Engineer: The target is a TnsA endonuclease N-terminal domain-containing protein from Glaciecola sp.

Target sequence: MLKHPLRSHFTSRFALLYAALLESKNSVLSYVPRPYKIAYQKTFYYPDVHVTTKKTRFVVDIVPASLSGNVKSAGPSIEEKNAFFSAVDISYKVITTKEIINKQIKAESWLDIVQRLYLARPIDTDFEYKTILTLCGYGKTNTTLYKILEDASELDIYRAEIALLRLVFDGRLKIDVSKHSFNHHTKVSAK

Starting minibinder: GKEIEEFAIIEEEGDYEIINHIRIEREGNRETIYQEIETIDLRTGERRRVARFVTVRRRRRRRR

In silico complex, binder last:
Amino acid sequence: MLKHPLRSHFTSRFALLYAALLESKNSVLSYVPRPYKIAYQKTFYYPDVHVTTKKTRFVVDIVPASLSGNVKSAGPSIEEKNAFFSAVDISYKVITTKEIINKQIKAESWLDIVQRLYLARPIDTDFEYKTILTLCGYGKTNTTLYKILEDASELDIYRAEIALLRLVFDGRLKIDVSKHSFNHHTKVSAK
Amino acid sequence: GKEIEEFAIIEEEGDYEIINHIRIEREGNRETIYQEIETIDLRTGERRRVARFVTVRRRRRRRR
């Protein structure tokens, strides 16, 4: 993951999918899965994710959508968690597994994008980046990945693809992966 | 009436454990937050106090 310290392990598929959604958000600067523990009475509470954005910091617990209010927890209540985090100027949020699954196509597409960008870290594409950004123009592009790569045919296709993904990650180009997985037919627009 | 809540946020960094001990005292509309930060060398068990903070603020009106 690009916005997360190396060496973290995700404890669930839902935590991984949520991290991918965080990677897709331009306002998110970093996040830490399982960031720390909170000693509370005779037990520990482990938050699922700590998120840092341009404006705020917040902590997220991911909870199953199917759980009823009948399941008792030995840890702190939601109200106690809000109090803990507010004491250190951190917002507290609960996100359901249903909310994550509703965005599964987007999340899985962004996992693919992030993995490709991670593998491409040592490859300098500044020339390709600027070339594609110029070709797309601000507010004029309603096209596909295939068309952009075709218009930039003088660039090496591998390097052009990396540069295009970097433009997407930086928020300079916007992709639509709400209904269809990321592919060469994915719609792209300029910011 | 003084309400007191205590907890600790515990983070690991390399060979050290960082503990932020938090105590919140609430009386009327006043909230006083004490934070004491210490480190523990996980190799030796040595503890060191590295920071203390006190924050005083007004409690927000509860929703009715």

Analyst: All structures and outcomes here are computed predictions, with no experimental confirmation.

Engineer: Binder Ile37 sits in strand 3, with no reliable contacts because the starting design cannot be placed confidently. What is the net effect of I37P on binding?

Analyst: A predicted net gain, making this the running best. Pro37 has no consistent contact with the target, so contacts don't explain the gain.

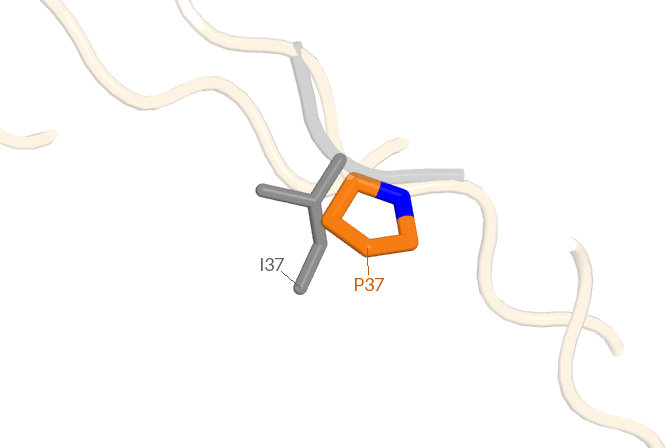
I37P, with no target residue close enough to draw; close-ups show old side chains gray, new ones orange and target residues blue. These views use one predicted model apiece and draw its polar contacts as dashes; only those that persist from model to model count as bonds in the text.

Engineer: Binder Glu11, in strand 1, grazes target Pro35 and Tyr36. How does predicted affinity change with E11V?

Analyst: It holds steady, and Glu11 stays. The binder docks differently, with Val11 against target Leu119 and Pro122, but gains no advantage.

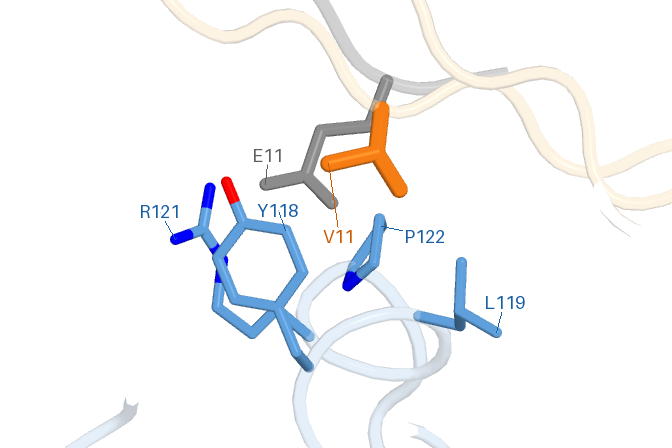
E11V near target Leu119 and Pro122, with the old binder laid onto the new pose.

Engineer: Binder Glu5, in strand 1, lies near the similarly charged target Glu80. What's the verdict on E5S?

Analyst: No real predicted change, so it isn't kept. Ser5 makes no lasting contact, binder Ile9 loses target Ile38 and Val88, and binder Arg57 loses a hydrogen bond to target Ser86. Those losses may offset any relief from repulsion.

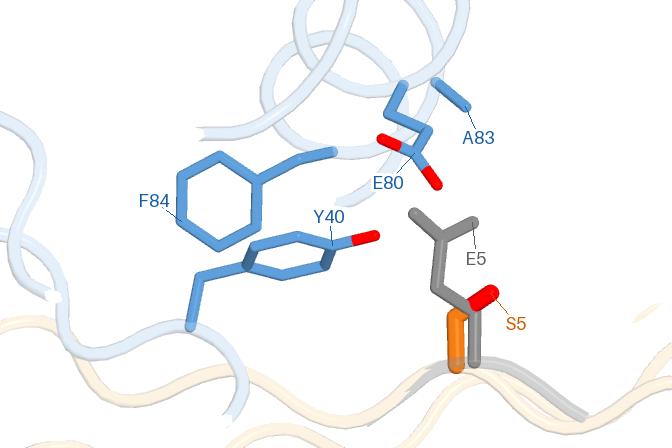
E5S beside target Tyr40, Glu80, Ala83 and Phe84.

Engineer: Binder Glu11 grazes target Pro35 and Tyr36, Ile22 in strand 2 brushes target Ala87 and Val88, and Phe53 in strand 5 has no stable partner. Do E11D, I22V and F53K together improve or worsen binding?

Analyst: They improve predicted binding, and all three join the running best. Asp11 rests against target Tyr36, Val22 brushes only target Ala87, and Lys53 remains unengaged. The shorter aspartate may fit that target loop better, but no mutation can be credited alone.

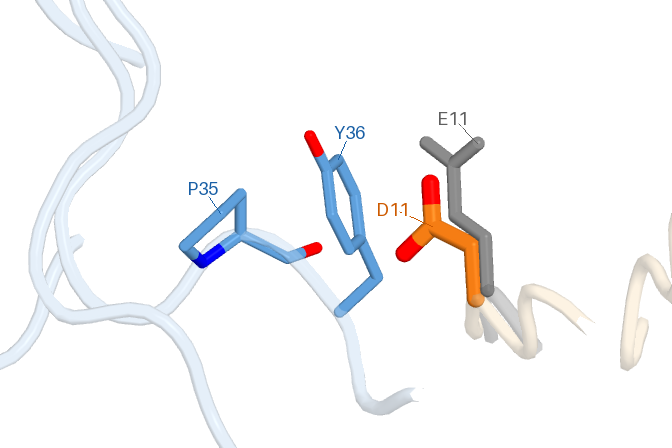
E11D beside target Pro35 and Tyr36.

Engineer: Binder Phe7, in strand 1, nestles against target Ile38, Tyr40 and Phe84. Would one anticipate F7M binding less well than the running best?

Analyst: Yes, far weaker binding is predicted, so Phe7 stays. Met7 reaches the same residues, but the pose shifts and binder Arg57 loses a hydrogen bond to target Ser86. This largely aromatic patch probably prefers a rigid ring to a flexible chain.

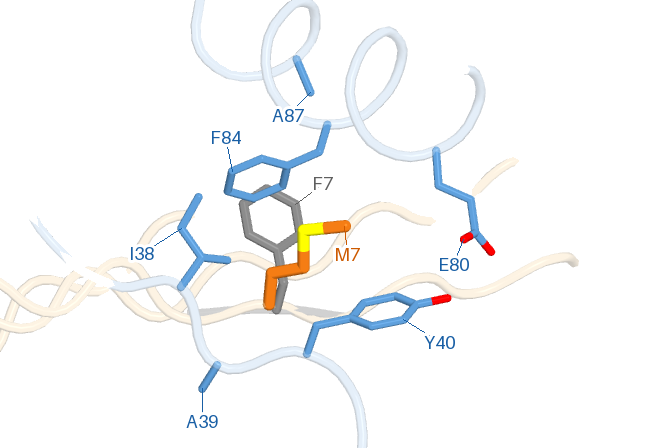
F7M among target Ile38, Tyr40 and Phe84.

Engineer: Binder Ile9, in strand 1, contacts target Tyr36, Ile38 and Val88. In binder strand 2, Ile24 meets target Ala87 and Arg26 skims target Ala83. Predict how I9A, I24L and R26Y together affect complex formation.

Analyst: It is predicted to be strongly disfavoured, and none is kept. No reliable pose emerges. Trimming Ile9 plausibly removes important hydrophobic packing, though the other mutations may contribute.

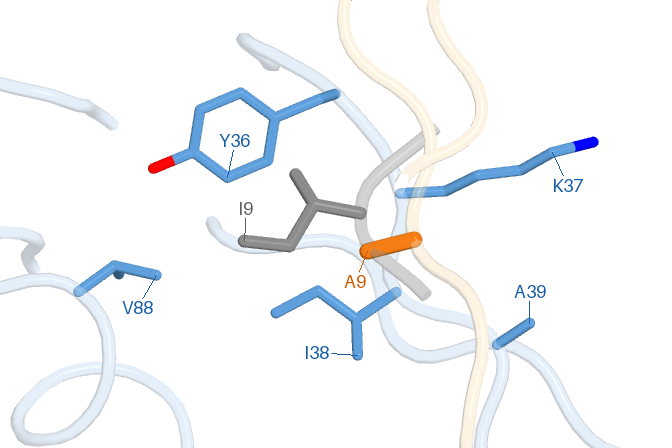
I9A overlaid on the earlier pose, near target Tyr36, Ile38 and Val88.

Engineer: Binder Glu36, in strand 3, has no regular target contact. What is the net effect of E36N?

Analyst: None is predicted, and the running best stands. Asn36 is equally unengaged, although binder Arg57 loses its salt bridge with target Asp89.

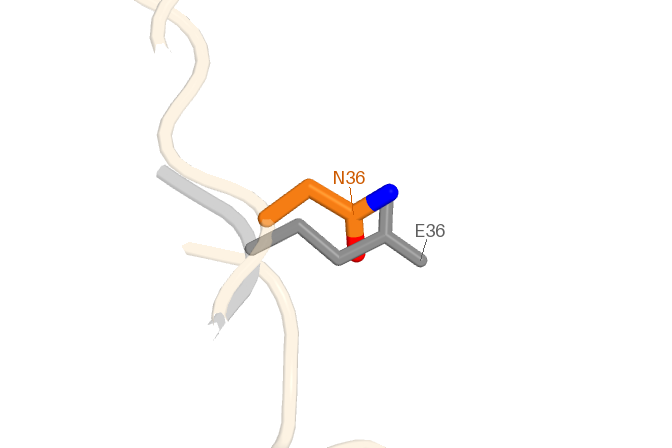
E36N, with no target residue near enough to show.

Engineer: Binder Glu5 lies near target Glu80, Phe7 against target Ile38, Tyr40 and Phe84, and Asp11 against target Tyr36. Describe the change in predicted affinity from E5K, F7N and D11K together.

Analyst: Predicted affinity falls, so they are dropped. Lys5 forms a salt bridge with target Glu80, and binder Ile9 and Val22 gain contact with target Phe84. However, Asn7 retains only that phenylalanine, and Lys11 merely grazes target Pro35 and Tyr36. Lost aromatic packing may outweigh the new charge pair, though the effects aren't separated.

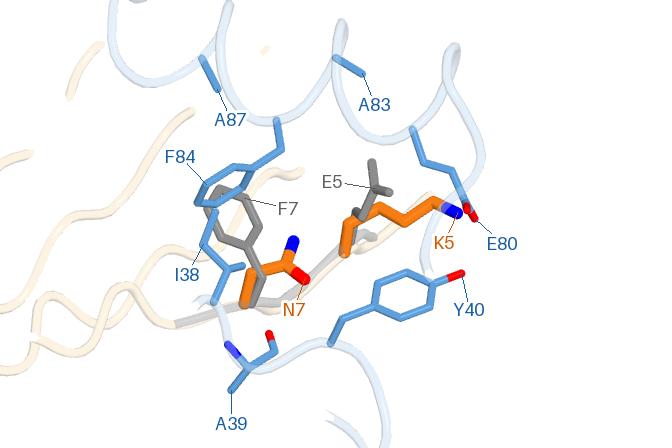
F7N and E5K near target Ile38, Tyr40, Glu80 and Phe84.

Engineer: Binder Ile10, in strand 1, leans on target Lys37, and their backbones share a hydrogen bond. What's the binding verdict on I10W?

Analyst: Unfavourable: much weaker predicted binding, so Ile10 stays. Trp10 keeps both interactions and adds target Ala39 and Phe44, but the pose shifts. Its bulk may push the paired strands out of their preferred fit.

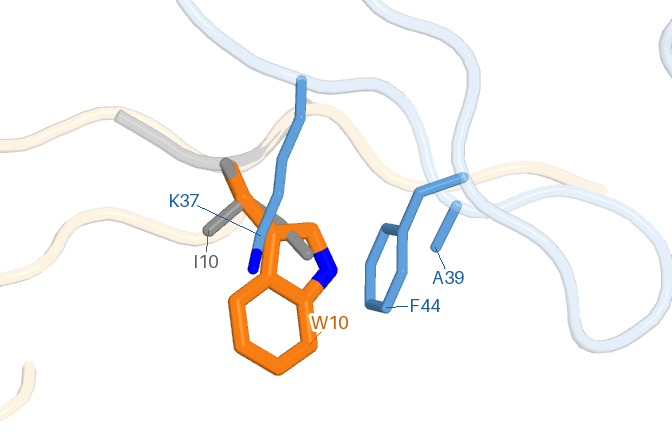
I10W beside target Lys37, Ala39 and Phe44.

Engineer: In binder strand 3, Gln35 lightly touches target Ala87 and Val88, while Glu36 and Thr39 lack steady partners. Do Q35E, E36N and T39H improve or worsen binding?

Analyst: Neither; the prediction looks neutral, and they aren't retained. Glu35 keeps the light contacts, while Asn36 and His39 gain none, suggesting these positions are peripheral.

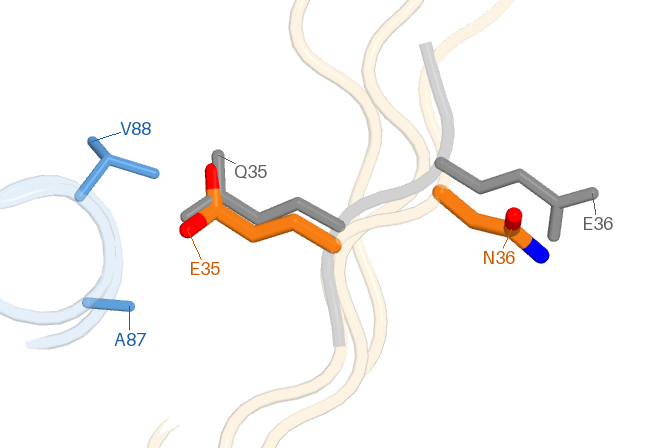
Q35E and E36N with target Ala87 and Val88.

Engineer: Binder Arg60, in a loop, has no persistent target contact. Is the R60K variant predicted to bind less well than the running best?

Analyst: No, comparable binding is expected, and Arg60 stays. Lys60 preserves the charge and also finds no partner. The salt bridge from binder Arg57 to target Asp89 disappears again, suggesting it is dispensable.

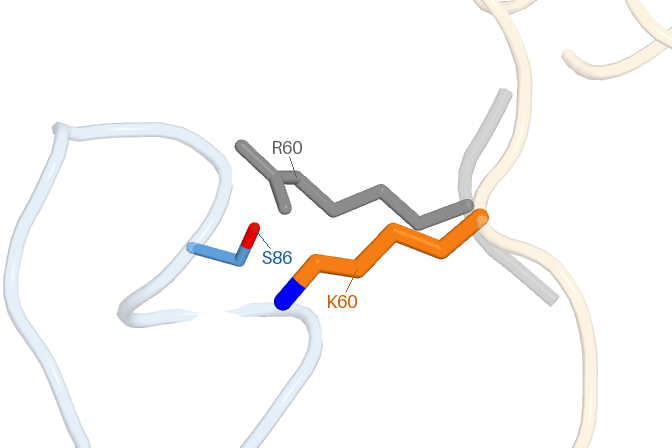
R60K with target Ser86.

Engineer: Binder Glu5 neighbours target Glu80, Ile9 contacts target Tyr36, Ile38 and Val88, and Ile10 pairs with target Lys37. Predict the outcome of E5W, I9Q and I10L on complex formation.

Analyst: It is predicted to be heavily disfavoured, so all are discarded. The binder can't be placed with confidence. Polar Gln9 probably suits its hydrophobic surroundings poorly, but Trp5 or Leu10 could also be responsible.

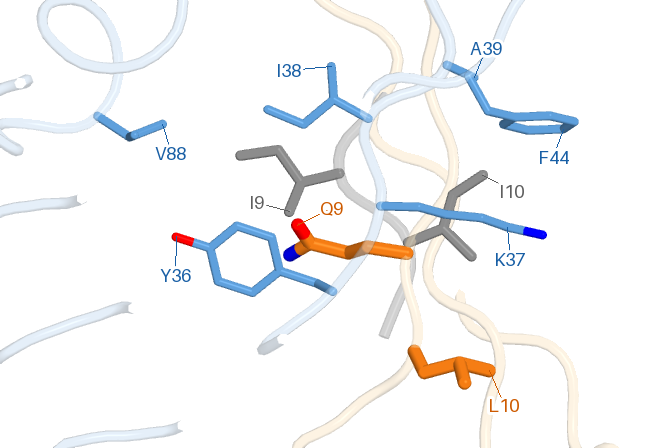
I9Q and I10L overlaid on the earlier pose, near target Tyr36, Lys37, Ile38 and Val88.

Engineer: Binder Ile33, in strand 3, rests on target Ala87. What is the net effect of I33M?

Analyst: A large predicted loss, so Ile33 stays. There is no dependable pose to inspect. Branched isoleucine may support both the strand and its fit against the target helix better than flexible methionine.

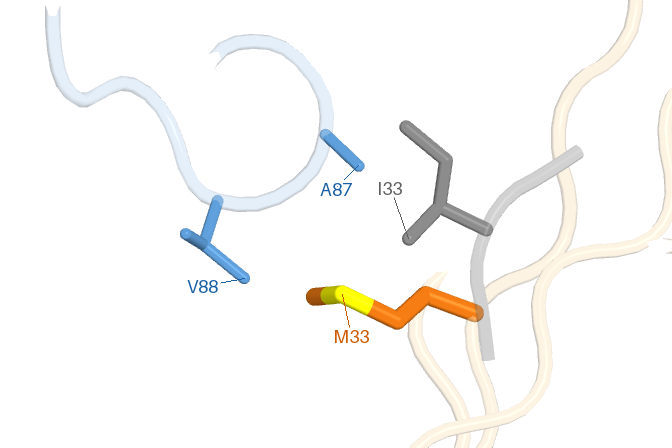
I33M with target Ala87 and Val88.

Engineer: Binder Val22 just reaches target Ala87. How does predicted affinity respond to V22L?

Analyst: It falls, and Val22 is retained. Leu22 brushes target Ala87 and Val88, as the original isoleucine does, so the contacts offer no clear explanation.

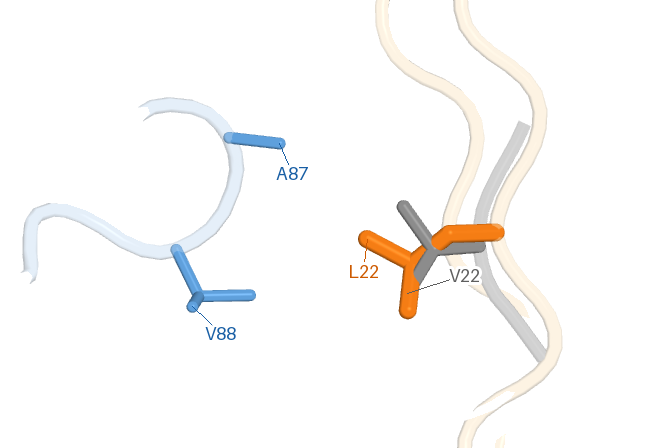
V22L beside target Ala87 and Val88.

Engineer: Binder Ala8, in strand 1, shares a backbone hydrogen bond with target Ala39, and Arg26 skims target Ala83. Binder Arg57, in strand 5, hydrogen-bonds to target Ser86's backbone and side chain and forms a salt bridge with target Asp89. What's the verdict on A8Q, R26Y and R57V?

Analyst: Far weaker predicted binding, and none carries forward. The pose becomes uncertain. Valine cannot replace arginine's polar contacts, and glutamine might crowd the strand pairing, but Tyr26 can't be excluded as a cause.

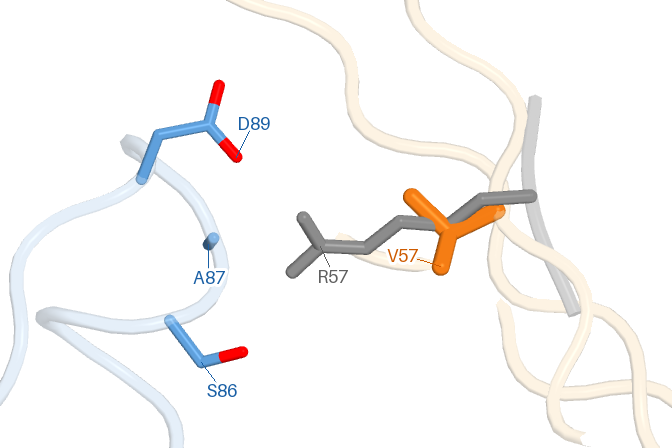
R57V overlaid on the earlier pose, near target Ser86, Ala87 and Asp89.

Engineer: Binder Glu5 still sits near target Glu80. Does E5I improve or worsen binding?

Analyst: It improves predicted binding and becomes the running best. Ile5 packs against target Phe84, and binder Ile24 gains target Ala83. Since serine removes the charge without benefit, the added hydrophobic contact probably matters.

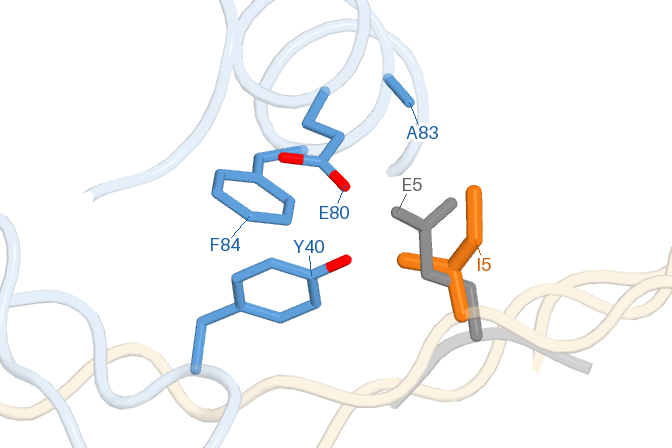
E5I beside target Tyr40, Glu80, Ala83 and Phe84.

Engineer: Binder Ile24 now contacts target Ala83 and Ala87. Would one anticipate I24L binding less well?

Analyst: No, comparable binding is expected, and Ile24 stays. Leu24 keeps only target Ala83, while binder Phe7 picks up target Ala87, perhaps compensating.

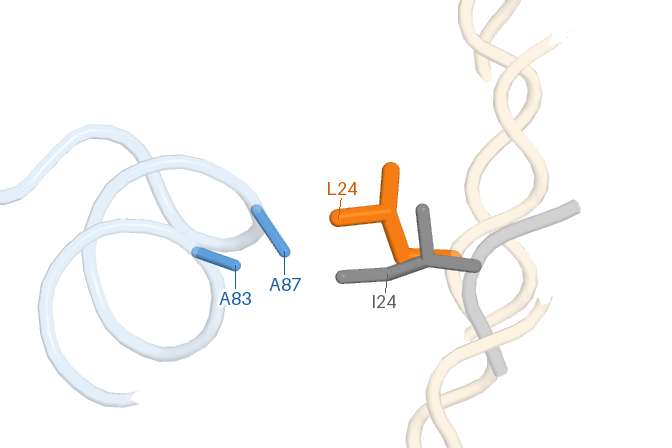
I24L beside target Ala83 and Ala87.

Engineer: Which design is best overall?

Analyst: The one carrying E5I, E11D, I22V, I37P and F53K. It has a confidently modelled interface and is predicted to bind far better than the start.

Final sequence: GKEIIEFAIIDEEGDYEIINHVRIEREGNRETIYQEPETIDLRTGERRRVARKVTVRRRRRRRR

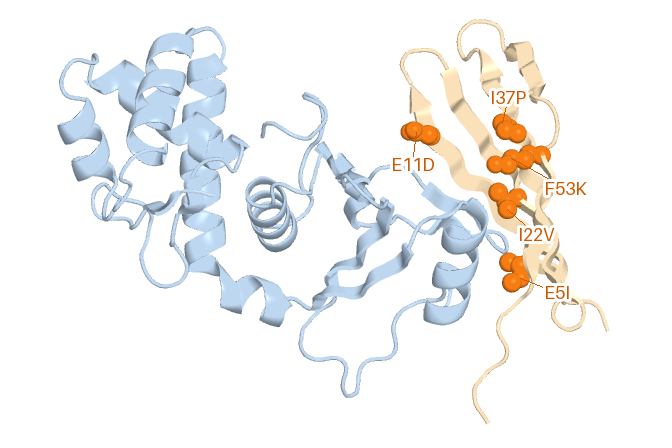
The final complex, with the target pale blue, the binder pale orange and mutated side chains as orange spheres.

Engineer: What does this target want from a binder?

Analyst: The predictions favour a binder strand paired with the target's, through backbone hydrogen bonds from Ala8 and Ile10 to target Ala39 and Lys37. Along it, they favour aromatic Phe7 against target Ile38, Tyr40 and Phe84, hydrophobic Ile9 against target Tyr36, Ile38 and Val88, and hydrophobic Ile5 against target Phe84. Binder Asp11 meets target Tyr36, though its individual value is untested.

Binder Ile24 and Ile33 cover the target helix at Ala83 and Ala87, with leucine tolerated at 24. Binder Arg57 supplies hydrogen bonds to target Ser86, while its salt bridge seems optional. Binder Pro37 is favoured despite lacking steady contact.

The predictions argue against methionine at binder position 7 or 33, tryptophan at 10 and leucine at 22. Less certainly, because those mutations come in combinations, they also discourage a polar residue at 7 and a small or polar one at 9.